# Designing a minibinder for a probable thymidylate kinase

The target is a probable thymidylate kinase from Nitrososphaerota.

Target sequence: MSKETLIVVWEGTDGSGKTSLMLAVKEILSKKGYRVETYKTPGNTQTGKFALEYGNMQGVDGFTRMLLFVANTADDSKLIRTQIDNFRPHFEFIDRYYLCSIVYGIAILKTRHGKITNFEDVEKLLKLFENLGQDIFVRPDIYIIVDVEEEVRLRRALSKSSRSHLADLSYELNSRLQEEVRELYKLLMERGSIKAIWVNNAENKLKENAILLADKLIELRESMA

Starting binder sequence: MSEEDYDPEEREFLESMEKNKRRLAGALKYVGFSEEEQREILREHSEFLEREFEIFLERKRER

Structure prediction before any mutation:
């Protein structure tokens, strides 16, 4: 090897259509004969169940919540490795991973909790966790950062909702939070902190984006052989 | 006297809230909700954002 499996992590703003795009790319790759596995964090782990149950409870501070979700992604790494070992995929798609936990964690601390924090803290935490966790985390080969214009994002979130579920969307409809998340991902990519492809998942562009992404991922995997 | 004046960070928060409300109002026109539903959704989200600002101010004071 030649590395057999390309590790692709899918991240982005809430409501960007990330999961739909990821599944469309998986379908294209599968039709071309590639084995593709997906893993969504938090997975079926004790830390993931605890992070979702406790981390979302009233009164839990944002810093504790961030650390719980990061801990879960470390825990998920064993299950991801098992999936790779057992299935031997050409592509492993990870739907949000430790970077998401850091980016959203810092964005929440800054925008909701009034903490003095910024991109530099994201970069420091990322480097620290990747260094100390090098034998734990599955290192991404590339990130796919999925975003859309804010007005499109809001329409998409509203279109998927019934009147009775709008309270569950309050944070997704919060433009201040999502704009900070967007800025942090943009800076990570522009500063070279991560290797990434930025996708504007504009209205009616899903299939076009998926075709282009599938071709690019095939090229990338071949260049690593 | 400027005790009612917000600092630059707080003013930025308030400006982003107003921008969010305007964008949400615009988005609602394209989704098929009735005018009554649009007003209610905007009211509820505005109340959410006001609570978020209050939390932000409280946490900032704890710095």
């Amino acid at each position: 090897m030649s590395k057999e499996t390309l590790i692709v992590v899918w991240e982005g703003t809430d409501g960007s259509g990330k999961t739909s795009l990821m599944l469309a790319v998986k379908e294209i790759l599968s039709k071309k004969g590639y084995r593709v596995e997906t893993y969504k964090t938090p997975g079926n782990t004790q830390t993931g169940k605890f992070a979702l149950e406790y981390g979302n409870m009233q009164g839990v501070d944002g810093f504790t919540r961030m650390l719980l979700f990061v801990a879960n992604t470390a825990d998920d790494s064993k299950l991801i490795r098992t999936q790779i070992d057992n299935f031997r995929p050409h592509f492993e798609f990870i739907d949000r991973y430790y970077l998401c936990s850091i980016v959203y964690g810092i964005a929440i601390l800054k925008t909701r909790h009034g903490k003095i924090t910024n991109f530099e803290d994201v970069e420091k935490l990322l480097k620290l966790f990747e260094n100390l966790g090098q034998d734990i985390f599955v290192r991404p080969d590339i990130y796919i950062i999925v975003d859309v214009e804010e007005e499109v994002r809001l329409r998409r979130a509203l279109s998927k909702s019934s009147r009775s579920h709008l309270a569950d969307l309050s944070y997704e409809l919060n433009s201040r939070l999502q704009e900070e998340v967007r800025e942090l991902y943009k800076l990570l990519m522009e500063r070279g902190s991560i290797k990434a492809i930025w996708v504007n998942n504009a209205e009616n562009k899903l299939k076009e984006n998926a075709i282009l992404l599938a071709d690019k991922l095939i090229e990338l995997r071949e260049s690593m052989a | 006297m400027s005790e009612e004046d917000y600092d630059p960070e707080e003013r930025e928060f308030l400006e982003s809230m107003e921008k969010n409300k305007r964008r949400l109002a615009g988005a609602l026109k394209y989704v098929g909700f009735s005018e009554e539903e649009q007003r209610e959704i905007l009211r509820e989200h505005s109340e959410f954002l006001e609570r978020e600002f209050e939390i932000f101010l409280e946490r900032k004071r704890e710095r």

All structures and binding effects here are computed predictions, not experimental measurements.

## Candidate 1

Problem: If the starting binder acquires Ala27 to Asp, which way does binding move?

Solution: Sharply downward, the prediction says. Ala27, in the binder's first helix, rests against the target's Leu154 and Arg155. With Asp, no reliable bound arrangement emerges, perhaps because a charge is costly to bury beside leucine. The starting binder remains the working design.

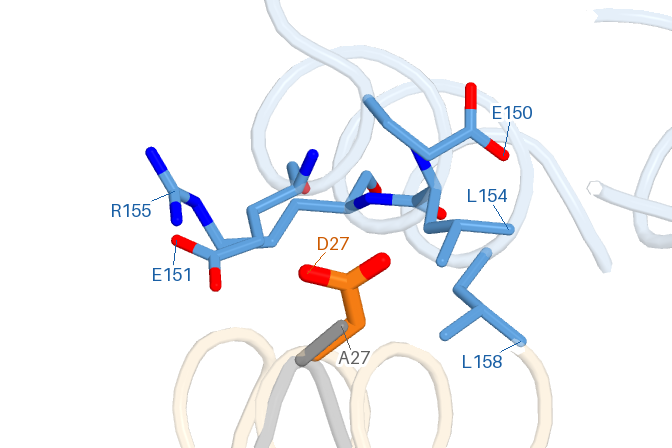
Ala27 to Asp is overlaid on the earlier pose, with the old side chain gray, the new one orange, and target residues including Leu154 and Arg155 blue. In every panel, a dashed line is a polar contact in that particular model; the text counts only contacts that most of the models share.

## Candidate 2

Problem: Do the binder swaps Leu28 to Lys and Leu49 to Gln damage binding?

Solution: They do; predicted binding suffers badly. Leu28 meets the target's Leu158, while Leu49, in the second helix, only grazes target Asn174. The candidate cannot be placed with confidence. Losing the leucine pairing is a plausible cause, but neither swap is tested alone.

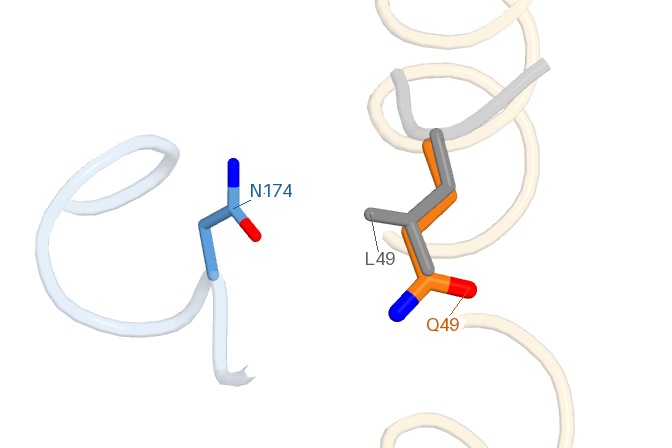
Leu49 to Gln is overlaid on the earlier pose beside target Asn174.

## Candidate 3

Problem: Should a binder with Arg59 to Tyr bind worse than the working design?

Solution: No, it is predicted to bind far better. Arg59, late in the second helix, touches and hydrogen-bonds to target His113. Tyr keeps the contact without the bond, suggesting that an aromatic ring suits this histidine. Binder Leu24 and Ile55 also gain contact with target Leu173 and Arg112, respectively, while binder Arg63 leaves target Ile116. Tyr59 joins the working design.

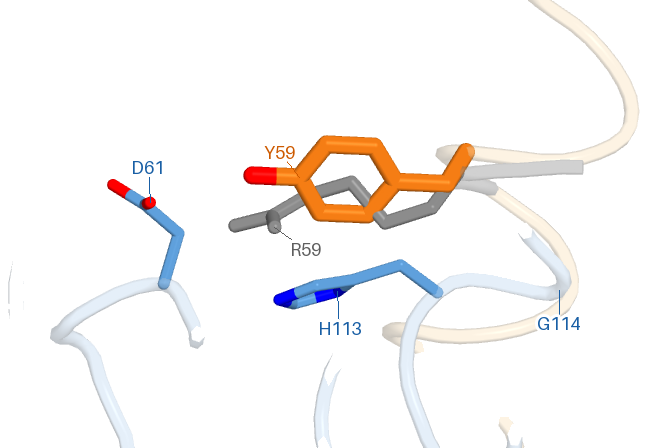
Arg59 to Tyr is shown with target Asp61, His113 and Gly114.

## Candidate 4

Problem: Is combining Phe48 to Trp with Glu52 to Arg in the binder deleterious?

Solution: Yes, severely so in the prediction. In the second helix, Phe48 lies against target Gln58, Ser170 and Asn174, while Glu52 hydrogen-bonds to target Gln58 and forms a salt bridge with target Arg112. The candidate has no dependable pose. Charge repulsion, the larger ring or both could be responsible.

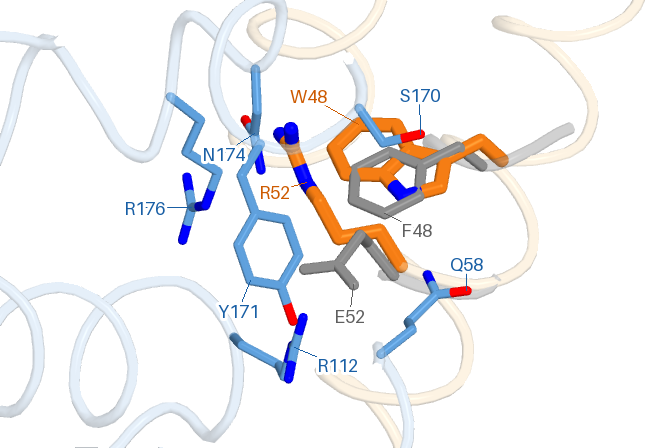
Phe48 to Trp and Glu52 to Arg are overlaid on the earlier pose near target Gln58, Arg112, Ser170 and Asn174.

## Candidate 5

Problem: Suppose the working design takes on Phe56 to Thr. Where does binding go?

Solution: It is expected to fall steeply. Phe56, in the second helix, covers target Arg112 and Gly114; Thr instead hydrogen-bonds to the backbone of that arginine. Binder Glu40 and Glu44 gain salt bridges to target Arg163, but the new polar contacts apparently cannot replace the ring's broad surface.

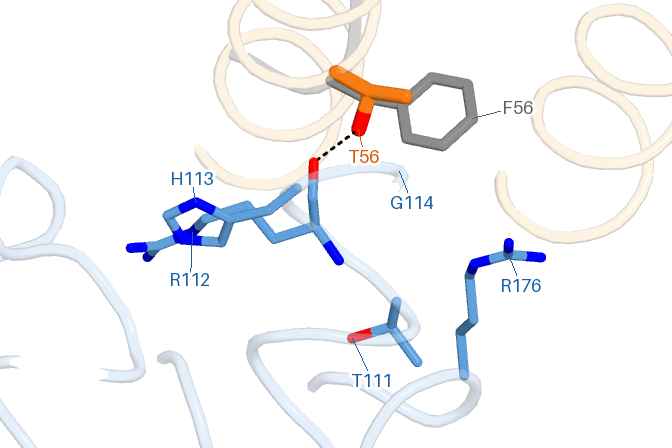
Phe56 to Thr is shown with target Arg112, His113 and Gly114.

## Candidate 6

Problem: Does the binder swap Ser16 to Arg harm binding?

Solution: It does; modelled binding weakens. Ser16, in the first helix, hardly reaches target Arg176. The longer Arg forms a salt bridge with target Glu179 but also presses against Arg176, and repulsion between the positive charges may outweigh the gain.

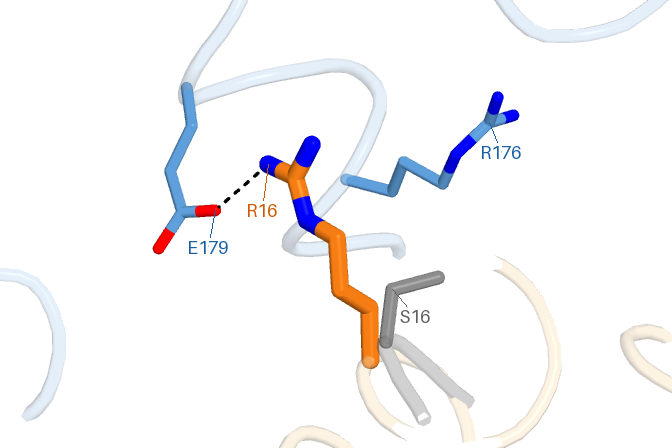
Ser16 to Arg is shown with target Arg176 and Glu179.

## Candidate 7

Problem: Should a binder carrying Ser16 to Trp and Ile41 to Tyr bind worse than the working design?

Solution: Yes, far worse by prediction. Ser16 only brushes target Arg176, while Ile41, in the second helix, sits against target Leu166. With both bulky rings, no convincing complex forms. Crowding is possible, though it cannot be pinned on either position.

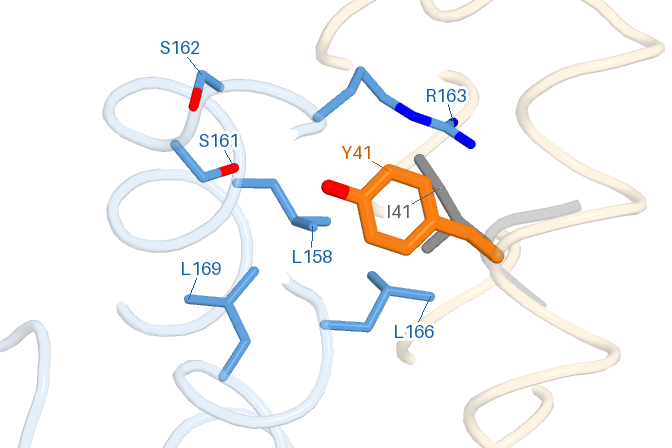
Ile41 to Tyr is shown with target Leu158, Arg163, Leu166 and Leu169.

## Candidate 8

Problem: Are the binder swaps Asn20 to Ile and Tyr30 to Glu deleterious together?

Solution: Yes, the computed loss is large. In the first helix, Asn20 hydrogen-bonds to the target's Leu173 and Ser175 backbone and to the Ser175 side chain. Ile touches target Ser175 and Arg176 but cannot make those bonds. Glu30 keeps the contact Tyr30 makes with target Arg155 and adds a salt bridge, so the missing Asn bonds seem the likelier cause, although the swaps are not separated.

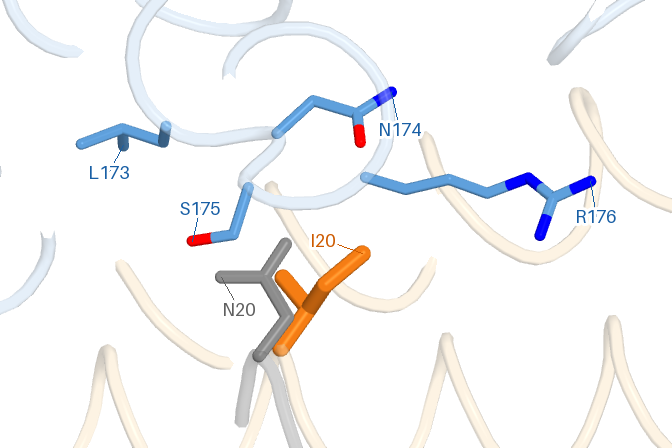
Asn20 to Ile is shown with target Leu173, Asn174, Ser175 and Arg176.

## Candidate 9

Problem: If the working design acquires His45 to Asn, which way does binding move?

Solution: Far downward, according to the prediction. His45, in the second helix, leans on target Leu173 and hydrogen-bonds to its backbone. Asn is also polar but scarcely reaches that residue, so length probably matters here as well as bonding ability.

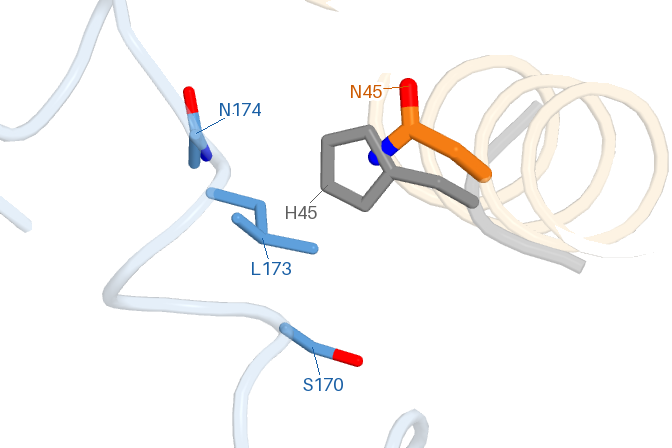
His45 to Asn is shown with target Ser170, Leu173 and Asn174.

## Candidate 10

Problem: Do the binder swaps Phe13 to Tyr and Val31 to Glu damage binding?

Solution: They don't; predicted binding improves. Both sit in the first helix. Tyr13 retains the ring's contact with target Arg176 and adds a hydrogen bond to the target's Thr111 backbone, presumably through its hydroxyl. Position 31 trades target Leu158 for Arg155, whose charge may suit Glu. Elsewhere, target Arg176 gains a salt bridge from binder Glu12 and a hydrogen bond from binder Ser16, and binder Phe33 meets target Arg163. Neither swap can be credited alone, and both enter the working design.

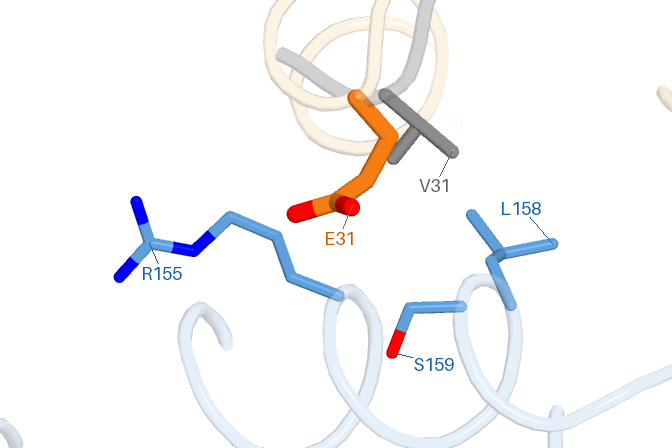
Val31 to Glu is shown with target Arg155, Leu158 and Ser159.

## Candidate 11

Problem: Should a binder with Leu24 to Met and Arg51 to Met bind worse than the working design?

Solution: Yes, it is expected to bind much worse. In the first helix, Met24 touches target Leu158 and Leu173, as Leu does. In the second, Met51 gives up arginine's hydrogen bond and most of its contact with target Gln58, and binder Phe48 loses its packing against target Gln58 and Asn174. That loosening may explain the drop, but a poorer fit at position 24 is also possible.

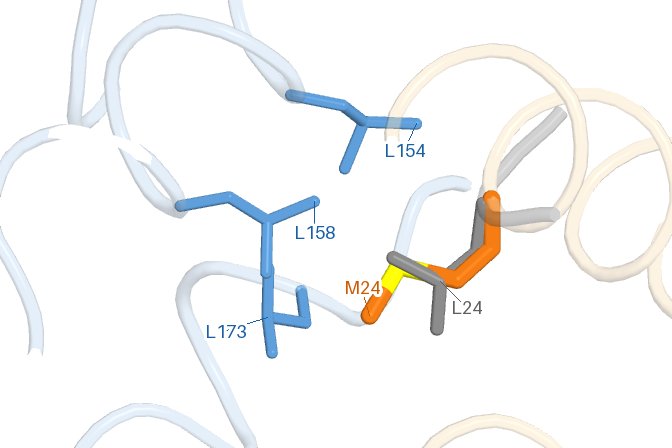
Leu24 to Met is shown with target Leu154, Leu158 and Leu173.

## Candidate 12

Problem: Is the binder swap Ile41 to Val deleterious?

Solution: No, it is predicted to be about neutral. Val is smaller but still branched and hydrophobic, and it keeps the contact with target Leu166, which seems sufficient. The working design retains Ile41.

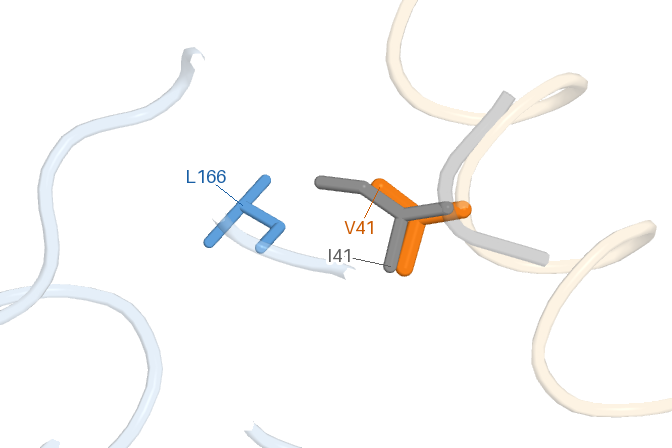
Ile41 to Val is shown with target Leu166.

## Candidate 13

Problem: Suppose the working design takes on Asn20 to Ala and Glu52 to Asp. Where does binding go?

Solution: Steeply down, as modelled. Ala20 loses the hydrogen bonds to target Leu173 and Ser175, whereas Asp52 preserves the bond to target Gln58 and the salt bridge with target Arg112. Binder Glu12 and Tyr13 also lose their links to target Arg176 and Thr111, respectively. Suspicion again falls on removing Asn20, though the shorter acid may contribute.

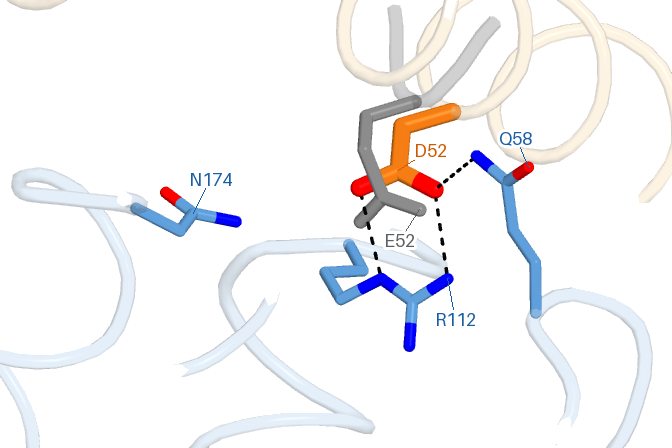
Glu52 to Asp is shown with target Gln58, Arg112 and Asn174.

## Candidate 14

Problem: Does the binder swap Glu31 to His harm binding?

Solution: It does; computed binding declines. Glu31 rests on target Arg155. His keeps that contact, bonds to the same residue's backbone and reaches target Leu158 and Ser159, so the local contacts do not explain the decline. Losses elsewhere may matter: binder Phe33 leaves target Arg163, and binder Arg51 stops bonding to target Gln58.

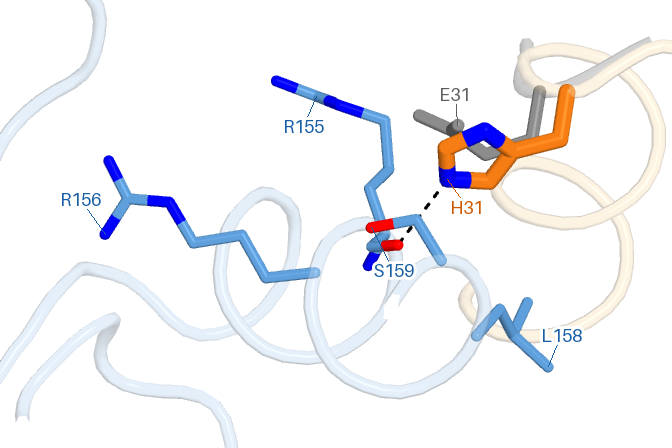
Glu31 to His is shown with target Arg155, Leu158 and Ser159.

## Candidate 15

Problem: Should a binder carrying Ala27 to Phe and Glu37 to Arg bind worse than the working design?

Solution: Yes, the prediction is far worse. Ala27 tucks against target Leu154 and Arg155, and Glu37, in the second helix, forms a salt bridge with target Arg163. The candidate finds no trustworthy placement. Phe may be too large, Arg may repel its neighbour, or both.

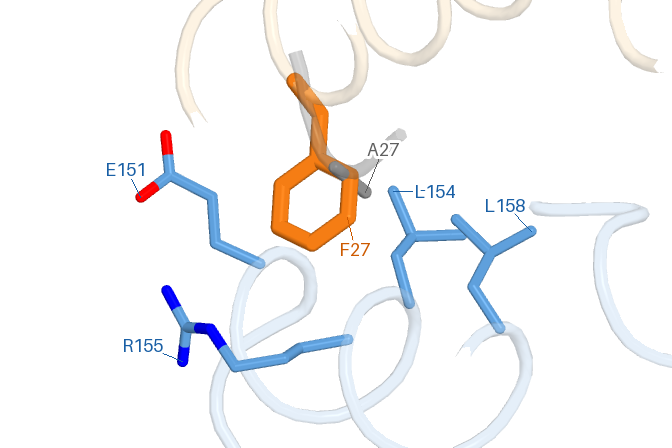
Ala27 to Phe is shown with target Glu151, Leu154, Arg155 and Leu158.

## What the target asks of a binder

The best design is candidate 10, which carries Phe13 to Tyr, Val31 to Glu and Arg59 to Tyr. It is predicted to bind far better than the start, with a confidently modelled interface.

Final binder sequence: MSEEDYDPEEREYLESMEKNKRRLAGALKYEGFSEEEQREILREHSEFLEREFEIFLEYKRER

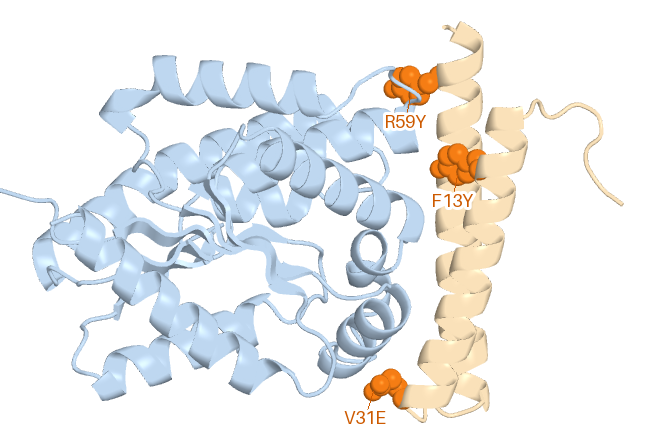
The final complex is shown with the target pale blue, the binder pale orange and the side chains that differ from the start as orange spheres.

On the binder's first helix, the predictions favor a small, uncharged Ala27 against target Leu154 and Arg155. Paired swaps, which are less conclusive, support leucines at 24 and 28 against target Leu158, Asn20 bonding to target Leu173 and Ser175, and Tyr13 together with Glu31.

On the second helix, they favor aromatic rings at 56 and 59 along the target's Arg112 to Gly114 stretch, His45 reaching the target's Leu173 backbone, and Ile or Val at 41. Paired swaps also suggest keeping Phe48 and Arg51 near target Gln58, and acids at 37 and 52 opposite target Arg163 and Arg112.

The predictions disfavor adding positive charges beside the target's arginines, shortening binder His45 or Phe56, and replacing binder Glu31 with His. An extra hydrogen bond or salt bridge does not by itself improve predicted binding, so weigh each new contact against what the swap takes away.